# Swapping residues in an antibody against a sterol-binding protein

Target, a sterol-binding protein from Alphaproteobacteria: MSDVEDRLRDVLPRLNRLGAVVRFDLGGDGCWVVDARSPHPTLTEGESDDEVDAACTIRLSADNLIKLMDGKMDPMLGYTLGKLKVTGSMGVAMKLVGAIG

Starting antibody Fv, each chain numbered sequentially: VH: QVQLLESGGKLVKPGGSLRLSCAASGFTFSESLMIWIRQAPGKGLEWISYISSISGVKIYADSLMGRFTISRDNAKNSLYLQMNSLRTEDTAVYYCARQDFDPDFETHHIEIRSHWGQGTLVTVSS VL: DIVMTQSPLSLPVTPGEPASISCRSSQSPVDEDDIILLEWYLQKPGQSPQLLIYLISKRYSGVPDRFSGSGSGTDFTLKISRVEAEDAGVYYCMQLDDDSLTFGGGTKVEIK

Structure prediction before any mutation:
Amino acid sequence: MSDVEDRLRDVLPRLNRLGAVVRFDLGGDGCWVVDARSPHPTLTEGESDDEVDAACTIRLSADNLIKLMDGKMDPMLGYTLGKLKVTGSMGVAMKLVGAIG
Amino acid sequence: QVQLLESGGKLVKPGGSLRLSCAASGFTFSESLMIWIRQAPGKGLEWISYISSISGVKIYADSLMGRFTISRDNAKNSLYLQMNSLRTEDTAVYYCARQDFDPDFETHHIEIRSHWGQGTLVTVSS
Amino acid sequence: DIVMTQSPLSLPVTPGEPASISCRSSQSPVDEDDIILLEWYLQKPGQSPQLLIYLISKRYSGVPDRFSGSGSGTDFTLKISRVEAEDAGVYYCMQLDDDSLTFGGGTKVEIK
């Protein structure tokens, strides 16, 4: 969804020290790849099985991603409730979601 | 050992303001979800607000109608509740609490750490 | 916000007999995979509340095994298999989610 893309692009500069590639899997709302291996992060739309070597994949609804970016959901509580699911590095995932909120 | 100590409760006239504090020790305060709960005399527990460690997410009970503000100062290991436009119905013991979740990321087994202070009494009366 | 309804409001119990306390939530999880963060607390006279049960059925550290929790969806139960004198007090259920934290109205357990 373009609103999610616009919001992710707005927060990209906050990820300048993340040092990793992270994939967002939004189900029917698409898959997005944040490449923050350099101080100039990029966002691309991609499939969940792209060849990019991501440190983690965060699966959640578009609405919940917006809530995280709006500072309306605590990331650890959201994970504990099963509202976001992580495969790969949990440390990278939590660093990212903490930075974008 | 974990300790939470509320302070600042006193007698206040209706329409007044009051700030409560909660001093925390024995855990990493900056990483904890912190909560304010109150209990009117002879009544049940009523949640007021919580504030997260990450992003500073603040969530409030709908019934407070914007009169109360939660905040934290991680450098001082302190939690605050600013209460404005006080009413006689705000008379209560005010507790601060900590509730942290520690999920095992492989099994989704969840442990929690839960601690409550002893409370501070706020009385709103003419 | 979630509404938590407890019953009974008052429960006189003879020592050694079982007790059962009910809690009903106004909302069930949207996704079957969602975790229900439901807790039970005891507040003894003159004390702060203390956690007994979390995640519907897990006993908190130091809680005797005569306390058990169960339930699913919107209906939850706390059971005390053999009530003891120190179990007197007010019991509260509580549900936490990402935008609310709600206590039930309480059940006063009295030892007779």
């Amino acid at each position: 969804m373009s609103d999610v893309e616009d919001r992710l692009r707005d927060v990209l500069p906050r990820l300048n020290r993340l040092g990793a590639v992270v994939r967002f899997d939004l189900g029917g709302d698409g898959c997005w790849v944040v490449d923050a291996r350099s101080p100039h992060p990029t966002l691309t739309e991609g499939e969940s099985d792209d060849e990019v070597d991501a440190a983690c994949t965060i699966r959640l609804s578009a609405d919940n991603l917006i809530k995280l970016m709006d500072g309306k959901m605590d990331p650890m509580l959201g994970y504990t409730l099963g509202k976001l699911k992580v495969t790969g590095s949990m440390g990278v995932a939590m660093k990212l979601v903490g930075a974008i909120g | 050992q974990v300790q939470l100590l509320e302070s600042g409760g006193k007698l206040v006239k209706p329409g007044g303001s009051l700030r409560l504090s909660c001093a925390a020790s024995g855990f990493t305060f900056s990483e904890s979800l912190m909560i304010w709960i109150r209990q009117a005399p002879g009544k049940g527990l009523e949640w007021i607000s919580y504030i997260s460690s990450i992003s500073g997410v603040k969530i409030y009970a709908d019934s407070l109608m914007g009169r109360f503000t939660i905040s934290r100062d991680n450098a001082k290991n302190s939690l605050y509740l600013q209460m404005n436009s006080l009413r006689t119905e705000d008379t209560a013991v005010y507790y601060c609490a900590r509730q942290d979740f520690d999920p095992d990321f492989e099994t989704h087994h969840i442990e929690i750490r839960s601690h409550w202070g002893q409370g501070t009494l706020v009385t709103v009366s003419s | 916000d979630i509404v938590m309804t407890q019953s009974p409001l008052s429960l006189p119990v003879t020592p050694g007999e079982p007790a059962s306390i009910s809690c009903r939530s106004s909302q069930s999880p949207v996704d079957e995979d969602d975790i229900i963060l439901l807790e039970w607390y005891l507040q003894k006279p003159g004390q702060s509340p203390q956690l007994l049960i979390y995640l519907i059925s897990k006993r908190y550290s130091g809680v005797p095994d005569r306390f058990s929790g169960s339930g699913s969806g919107t209906d939850f139960t706390l059971k005390i298999s053999r009530v003891e004198a120190e179990d007197a007090g007010v019991y509260y259920c509580m549900q936490l989610d990402d935008d609310s934290l709600t206590f039930g109205g309480g059940t006063k357990v009295e030892i007779k």

Every structure and binding effect described here was computed, not measured.

## Heavy-chain Ile103 and light-chain Val35

According to the structural model, isoleucine in place of heavy-chain Pro103, with valine in place of light-chain Ile35, increased binding. Ile103 kept proline's contact with target Tyr79 and traded Met76 for Thr80. The shorter Val35 gave up target Thr80 but retained its packing and backbone hydrogen bond with Leu81. Isoleucine may have suited this largely nonpolar patch, though neither swap was tested alone. The mutant became the template.

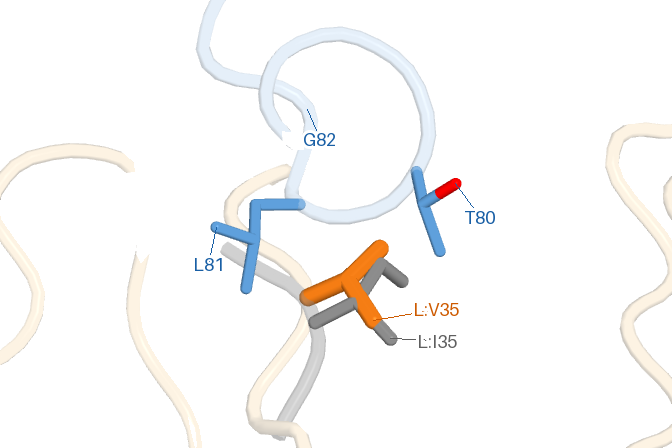
Valine (orange) in place of light-chain Ile35 (gray), with target Thr80, Leu81 and Gly82 (blue). Only one of the repeated predictions is pictured each time, with dashes for its possible hydrogen bonds; the text follows the consensus of the predictions, so the two can differ.

## Light-chain Phe97 and Asn98

Phenylalanine in place of light-chain Asp97 and asparagine in place of Asp98 brought a large predicted regression from the template. Both aspartates had formed salt bridges with target Lys83, and Asp98 another with Lys67. Phe97 found no lasting partner and Asn98 only grazed Lys83, suggesting that these lysines needed negative charge opposite them.

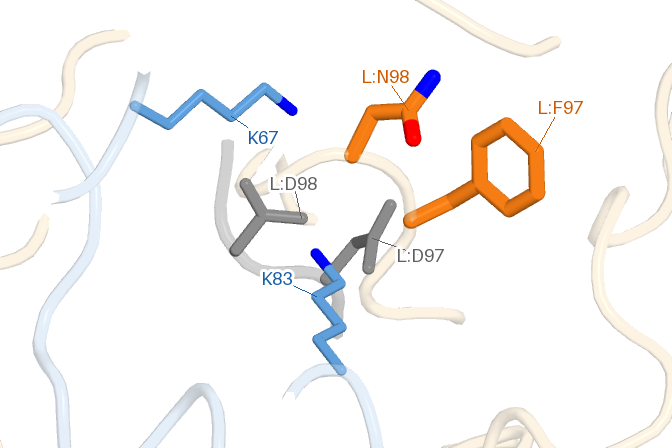
Phenylalanine and asparagine in place of light-chain Asp97 and Asp98, with target Lys67 and Lys83, the old binder overlaid on the new pose.

## Heavy-chain Phe55 and light-chain Glu34

The binder received phenylalanine in place of heavy-chain Ser55 and glutamate in place of light-chain Asp34, and its predicted grip tightened. Serine's hydrogen bond to target Asp74 gave way to ring packing against Pro75 and Gly98. Asp34 had only brushed target Leu81 and Gly82, whereas the longer glutamate reached Lys83. Either new contact could have helped, and both swaps entered the template.

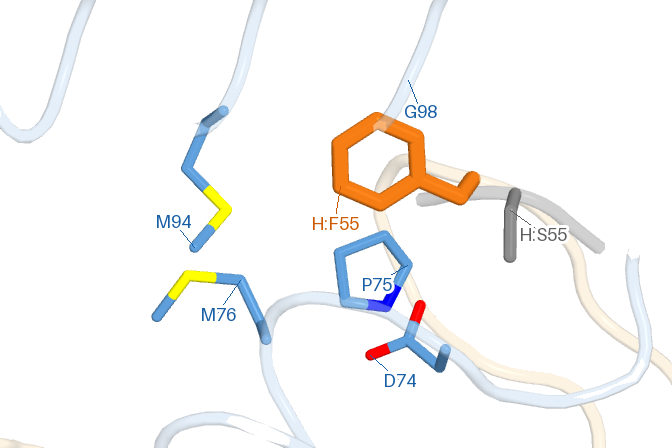
Phenylalanine in place of heavy-chain Ser55, with target Asp74, Pro75, Met76, Met94 and Gly98.

## Heavy-chain Pro50 and Ile57

For modelled binding, proline in place of heavy-chain Tyr50 with isoleucine in place of Val57 was a long step backward. Tyrosine's contact with target Leu77 vanished, and position 57 shifted from target Lys72, Met73 and Asp74 to Gly71 and Gly101. Proline lacks tyrosine's reach and may also have distorted the backbone.

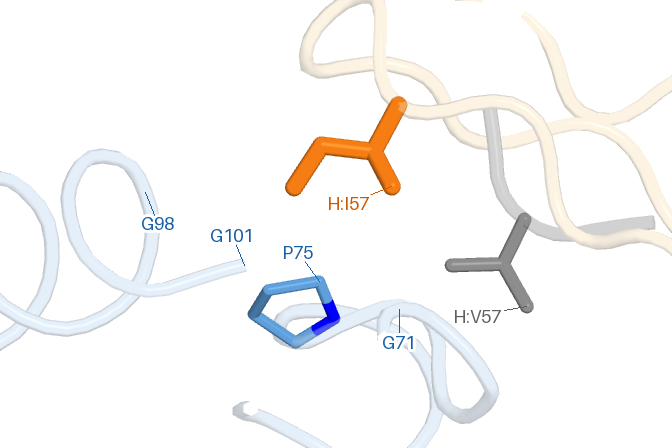
Isoleucine in place of heavy-chain Val57, with target Gly71, Pro75, Gly98 and Gly101, the old binder overlaid on the new pose.

## Heavy-chain Asn55 and Gly108

With asparagine in place of heavy-chain Phe55 and glycine in place of His108, predicted affinity fell. Asn55 left target Pro75 and Gly98 for Gly71 and Gly101. Histidine had packed against target Tyr79 and Thr80 and hydrogen-bonded to the Tyr79 backbone. Glycine, having no side chain, did neither, which plausibly contributed to the loss.

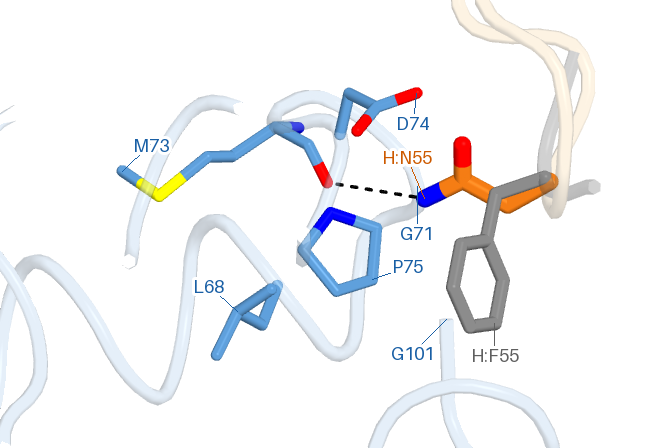
Asparagine in place of heavy-chain Phe55, with target Gly71, Pro75 and Gly101, the old binder overlaid on the new pose.

## Heavy-chain Leu110 and light-chain Asp34

The model indicated that leucine in place of heavy-chain Ile110, with aspartate in place of light-chain Glu34, decreased binding. Leucine still touched target Thr80, but heavy-chain His108 lost its hydrogen bond to the target's Tyr79 backbone. Asp34 fell short of target Lys83, hinting that length mattered even when charge was conserved.

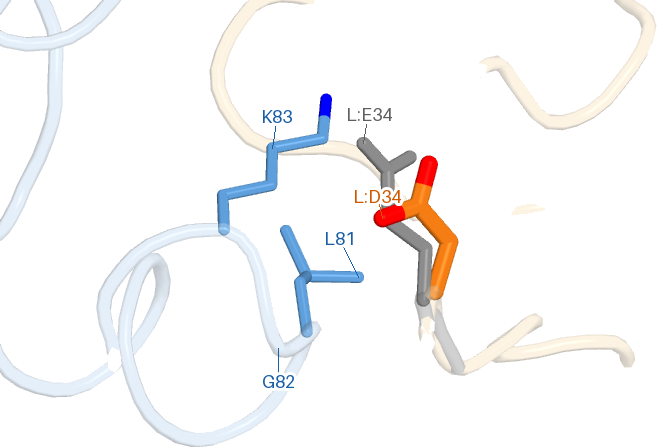
Aspartate in place of light-chain Glu34, with target Leu81, Gly82 and Lys83.

## Heavy-chain Met108 and light-chain Tyr97

Methionine in place of heavy-chain His108 and tyrosine in place of light-chain Asp97 produced a severe computed regression. Methionine stayed against target Tyr79 but lost the hydrogen bond and the Thr80 contact. Tyr97 forfeited the salt bridge to target Lys83. Light-chain Asp99 picked up that lysine, apparently without making good the losses.

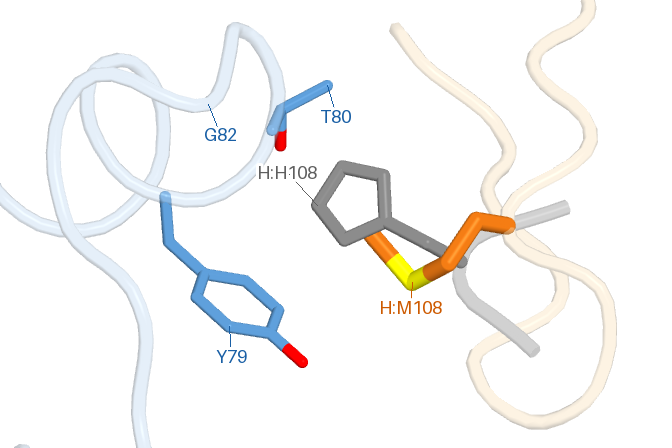
Methionine in place of heavy-chain His108, with target Tyr79, Thr80 and Gly82.

## Heavy-chain Phe57 and Asp105

Given phenylalanine in place of heavy-chain Val57 and aspartate in place of Phe105, the binder's predicted hold loosened. Phe57 retained only target Lys72. Phe105 had lain against target Met76, Tyr79 and Met90, whereas aspartate scarcely met the target. A charged group was probably a poor match for that greasy surface.

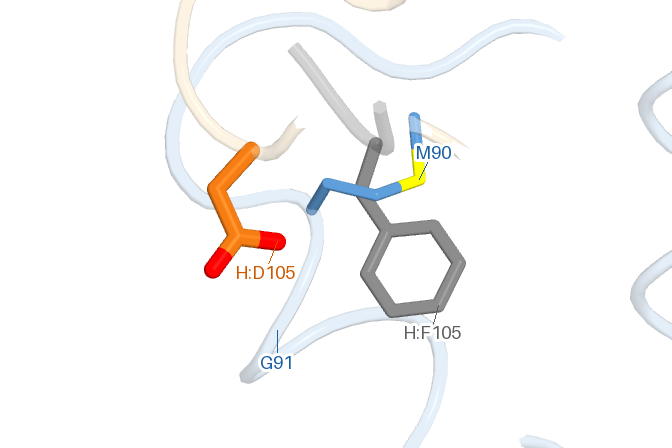
Aspartate in place of heavy-chain Phe105, with target Met90 and Gly91, the old binder overlaid on the new pose.

## Heavy-chain Ser55 and light-chain Gln31

Serine in place of heavy-chain Phe55, with glutamine in place of light-chain Asp31, was neither a clear gain nor a loss in predicted binding. Serine exchanged the ring's packing for its former hydrogen bond to target Asp74. Gln31 traded a salt bridge with target Lys85 for hydrogen bonds to Asn64 and the Lys83 backbone. The exchanges may have balanced, and the template kept Phe55 and Asp31.

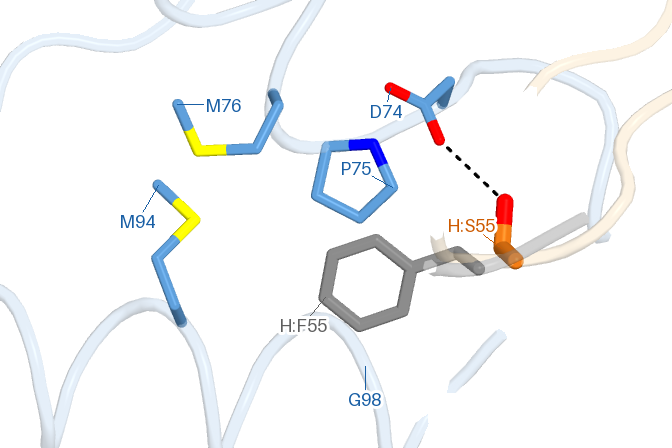
Serine in place of heavy-chain Phe55, with target Asp74, Pro75 and Gly98.

## Heavy-chain Arg55 and light-chain Ile35

With arginine in place of heavy-chain Phe55 and isoleucine in place of light-chain Val35, expected affinity stayed about level. Arginine preserved the packing against target Pro75 and Gly98 and added hydrogen bonds to the Gly98 and Gly101 backbones. Ile35 held target Leu81 as valine had. Position 55 evidently did not require a ring, but the template stood.

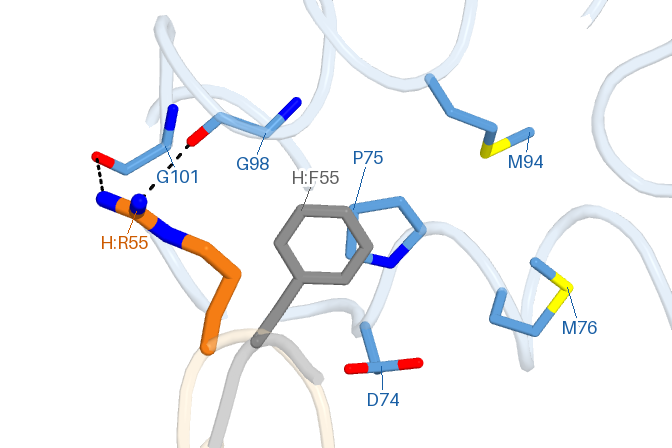
Arginine in place of heavy-chain Phe55, with target Pro75, Gly98 and Gly101.

## Heavy-chain Asn52 and light-chain Asp37

According to the model, asparagine in place of heavy-chain Ser52 with aspartate in place of light-chain Leu37 weakened binding. Position 52 switched its hydrogen bond from target Asp74 to the Gly71 backbone. Leucine had covered target Thr80 and Leu81, but aspartate hardly touched Leu81, probably another mismatch between charge and nonpolar surface.

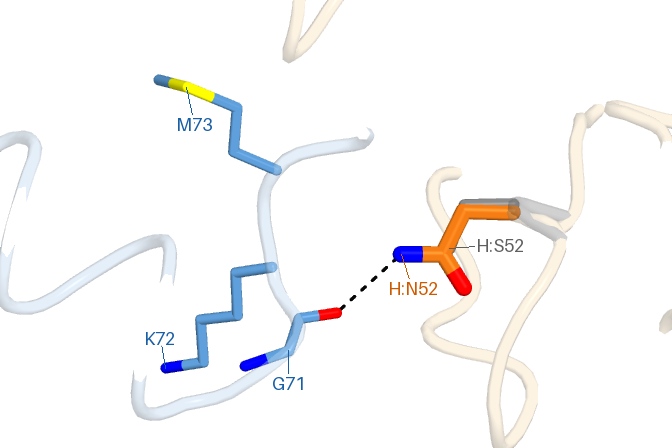
Asparagine in place of heavy-chain Ser52, with target Gly71, Lys72 and Met73, the old binder overlaid on the new pose.

## Heavy-chain Arg57 and Asn101, light-chain Asn99

Arginine in place of heavy-chain Val57, asparagine in place of heavy-chain Phe101 and asparagine in place of light-chain Asp99 together gave a predicted regression. Arg57 hydrogen-bonded to the target's Lys72 backbone but left Met73 and Asp74. Asn101 hydrogen-bonded to target Thr80 but lost Leu77, and position 99 lost its salt bridge to target Lys67. The new hydrogen bonds seemingly could not repay what was given up.

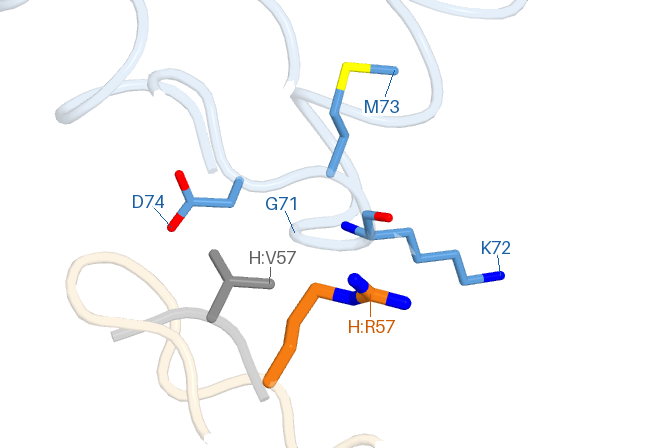
Arginine in place of heavy-chain Val57, with target Lys72, Met73 and Asp74.

## Light-chain Gly31 and Leu35

The binder took glycine in place of light-chain Asp31 and leucine in place of Val35, and its modelled grip remained much as it was. The salt bridge to target Lys85 disappeared, again appearing dispensable. Leu35 kept the packing and hydrogen bond with target Leu81; because that bond joined two backbones, it could survive different side chains. Neither swap was retained.

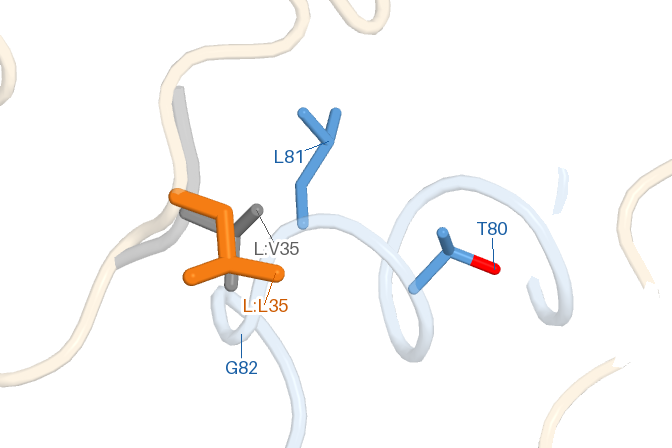
Leucine in place of light-chain Val35, with target Thr80, Leu81 and Gly82.

## Heavy-chain Gly52 and Gly53, light-chain Gly99

In predicted binding, glycine in place of each of heavy-chain Ser52, heavy-chain Ser53 and light-chain Asp99 improved on the template. Ser52's hydrogen bond to target Asp74 and Asp99's salt bridge to target Lys67 both went; Ser53 had had no stable contact. Meanwhile heavy-chain Phe55 gained target Met76 and Met94, and heavy-chain Ile59 gained target Lys72, although heavy-chain Phe105 left Met76. The glycines may have let the heavy-chain loop settle closer. All three were carried forward.

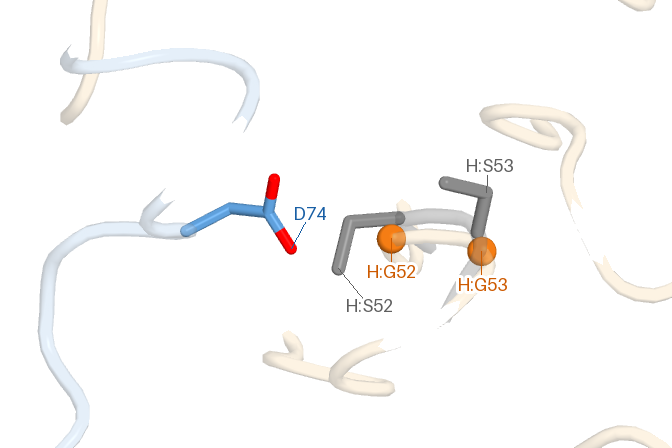
Glycines in place of heavy-chain Ser52 and Ser53, with target Asp74.

## Heavy-chain Tyr52 and Pro57, light-chain Phe97

With tyrosine in place of heavy-chain Gly52, proline in place of heavy-chain Val57 and phenylalanine in place of light-chain Asp97, computed affinity fell steeply. Pro57 kept valine's contacts. Tyr52 reached target Asp74 and Leu77 but may have crowded its neighbors, since heavy-chain Tyr50 lost Leu77 and Phe55 lost Met76 and Met94. Phe97 again removed a salt bridge to target Lys83.

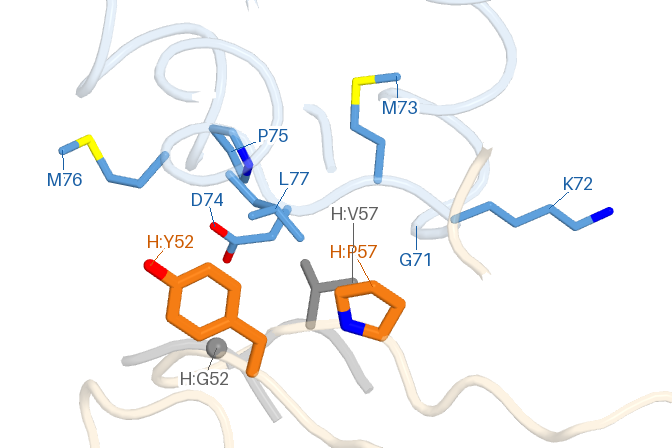
Tyrosine and proline in place of heavy-chain Gly52 and Val57, with target Met73, Asp74 and Leu77.

## What this target wants from a binder

The best design was the triple-glycine mutant, predicted to bind far better than the starting antibody. It carried heavy-chain Gly52, Gly53, Phe55 and Ile103, and light-chain Glu34, Val35 and Gly99.

Its sequence: VH: QVQLLESGGKLVKPGGSLRLSCAASGFTFSESLMIWIRQAPGKGLEWISYIGGIFGVKIYADSLMGRFTISRDNAKNSLYLQMNSLRTEDTAVYYCARQDFDIDFETHHIEIRSHWGQGTLVTVSS VL: DIVMTQSPLSLPVTPGEPASISCRSSQSPVDEDEVILLEWYLQKPGQSPQLLIYLISKRYSGVPDRFSGSGSGTDFTLKISRVEAEDAGVYYCMQLDDGSLTFGGGTKVEIK

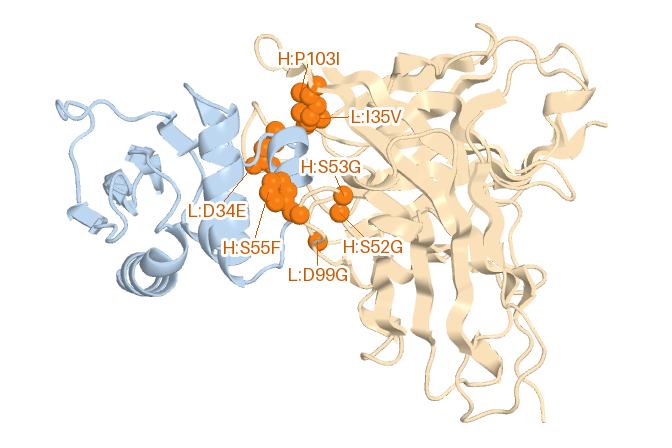
The final complex, target pale blue and binder pale orange, with side chains that differ from the start as orange spheres.

The predictions favored nonpolar cover for the target's Pro75–Leu81 helix and nearby methionines, supplied by heavy-chain Tyr50, Phe55, Phe101, Ile103 and Phe105 and light-chain Leu37. Heavy-chain His108 added hydrogen bonds to the target backbone, and heavy-chain Val57 lay against target Met73 and Asp74. Light-chain position 35 accepted valine, isoleucine or leucine beside target Leu81, and heavy-chain position 55 tolerated alternatives to its ring.

They also favored acids facing target Lys83 and Lys67: light-chain Asp97 and Asp98, with the longer Glu34 reaching Lys83. The salt bridges from light-chain positions 31 and 99 appeared expendable.

Because swaps always came in groups, individual credit remained uncertain. The predictions argued most strongly against an aromatic residue at light-chain position 97, which accompanied a large loss every time. They also disfavored proline at heavy-chain position 50, larger side chains at heavy-chain position 52, and aspartate in place of the hydrophobic heavy-chain Phe105 or light-chain Leu37.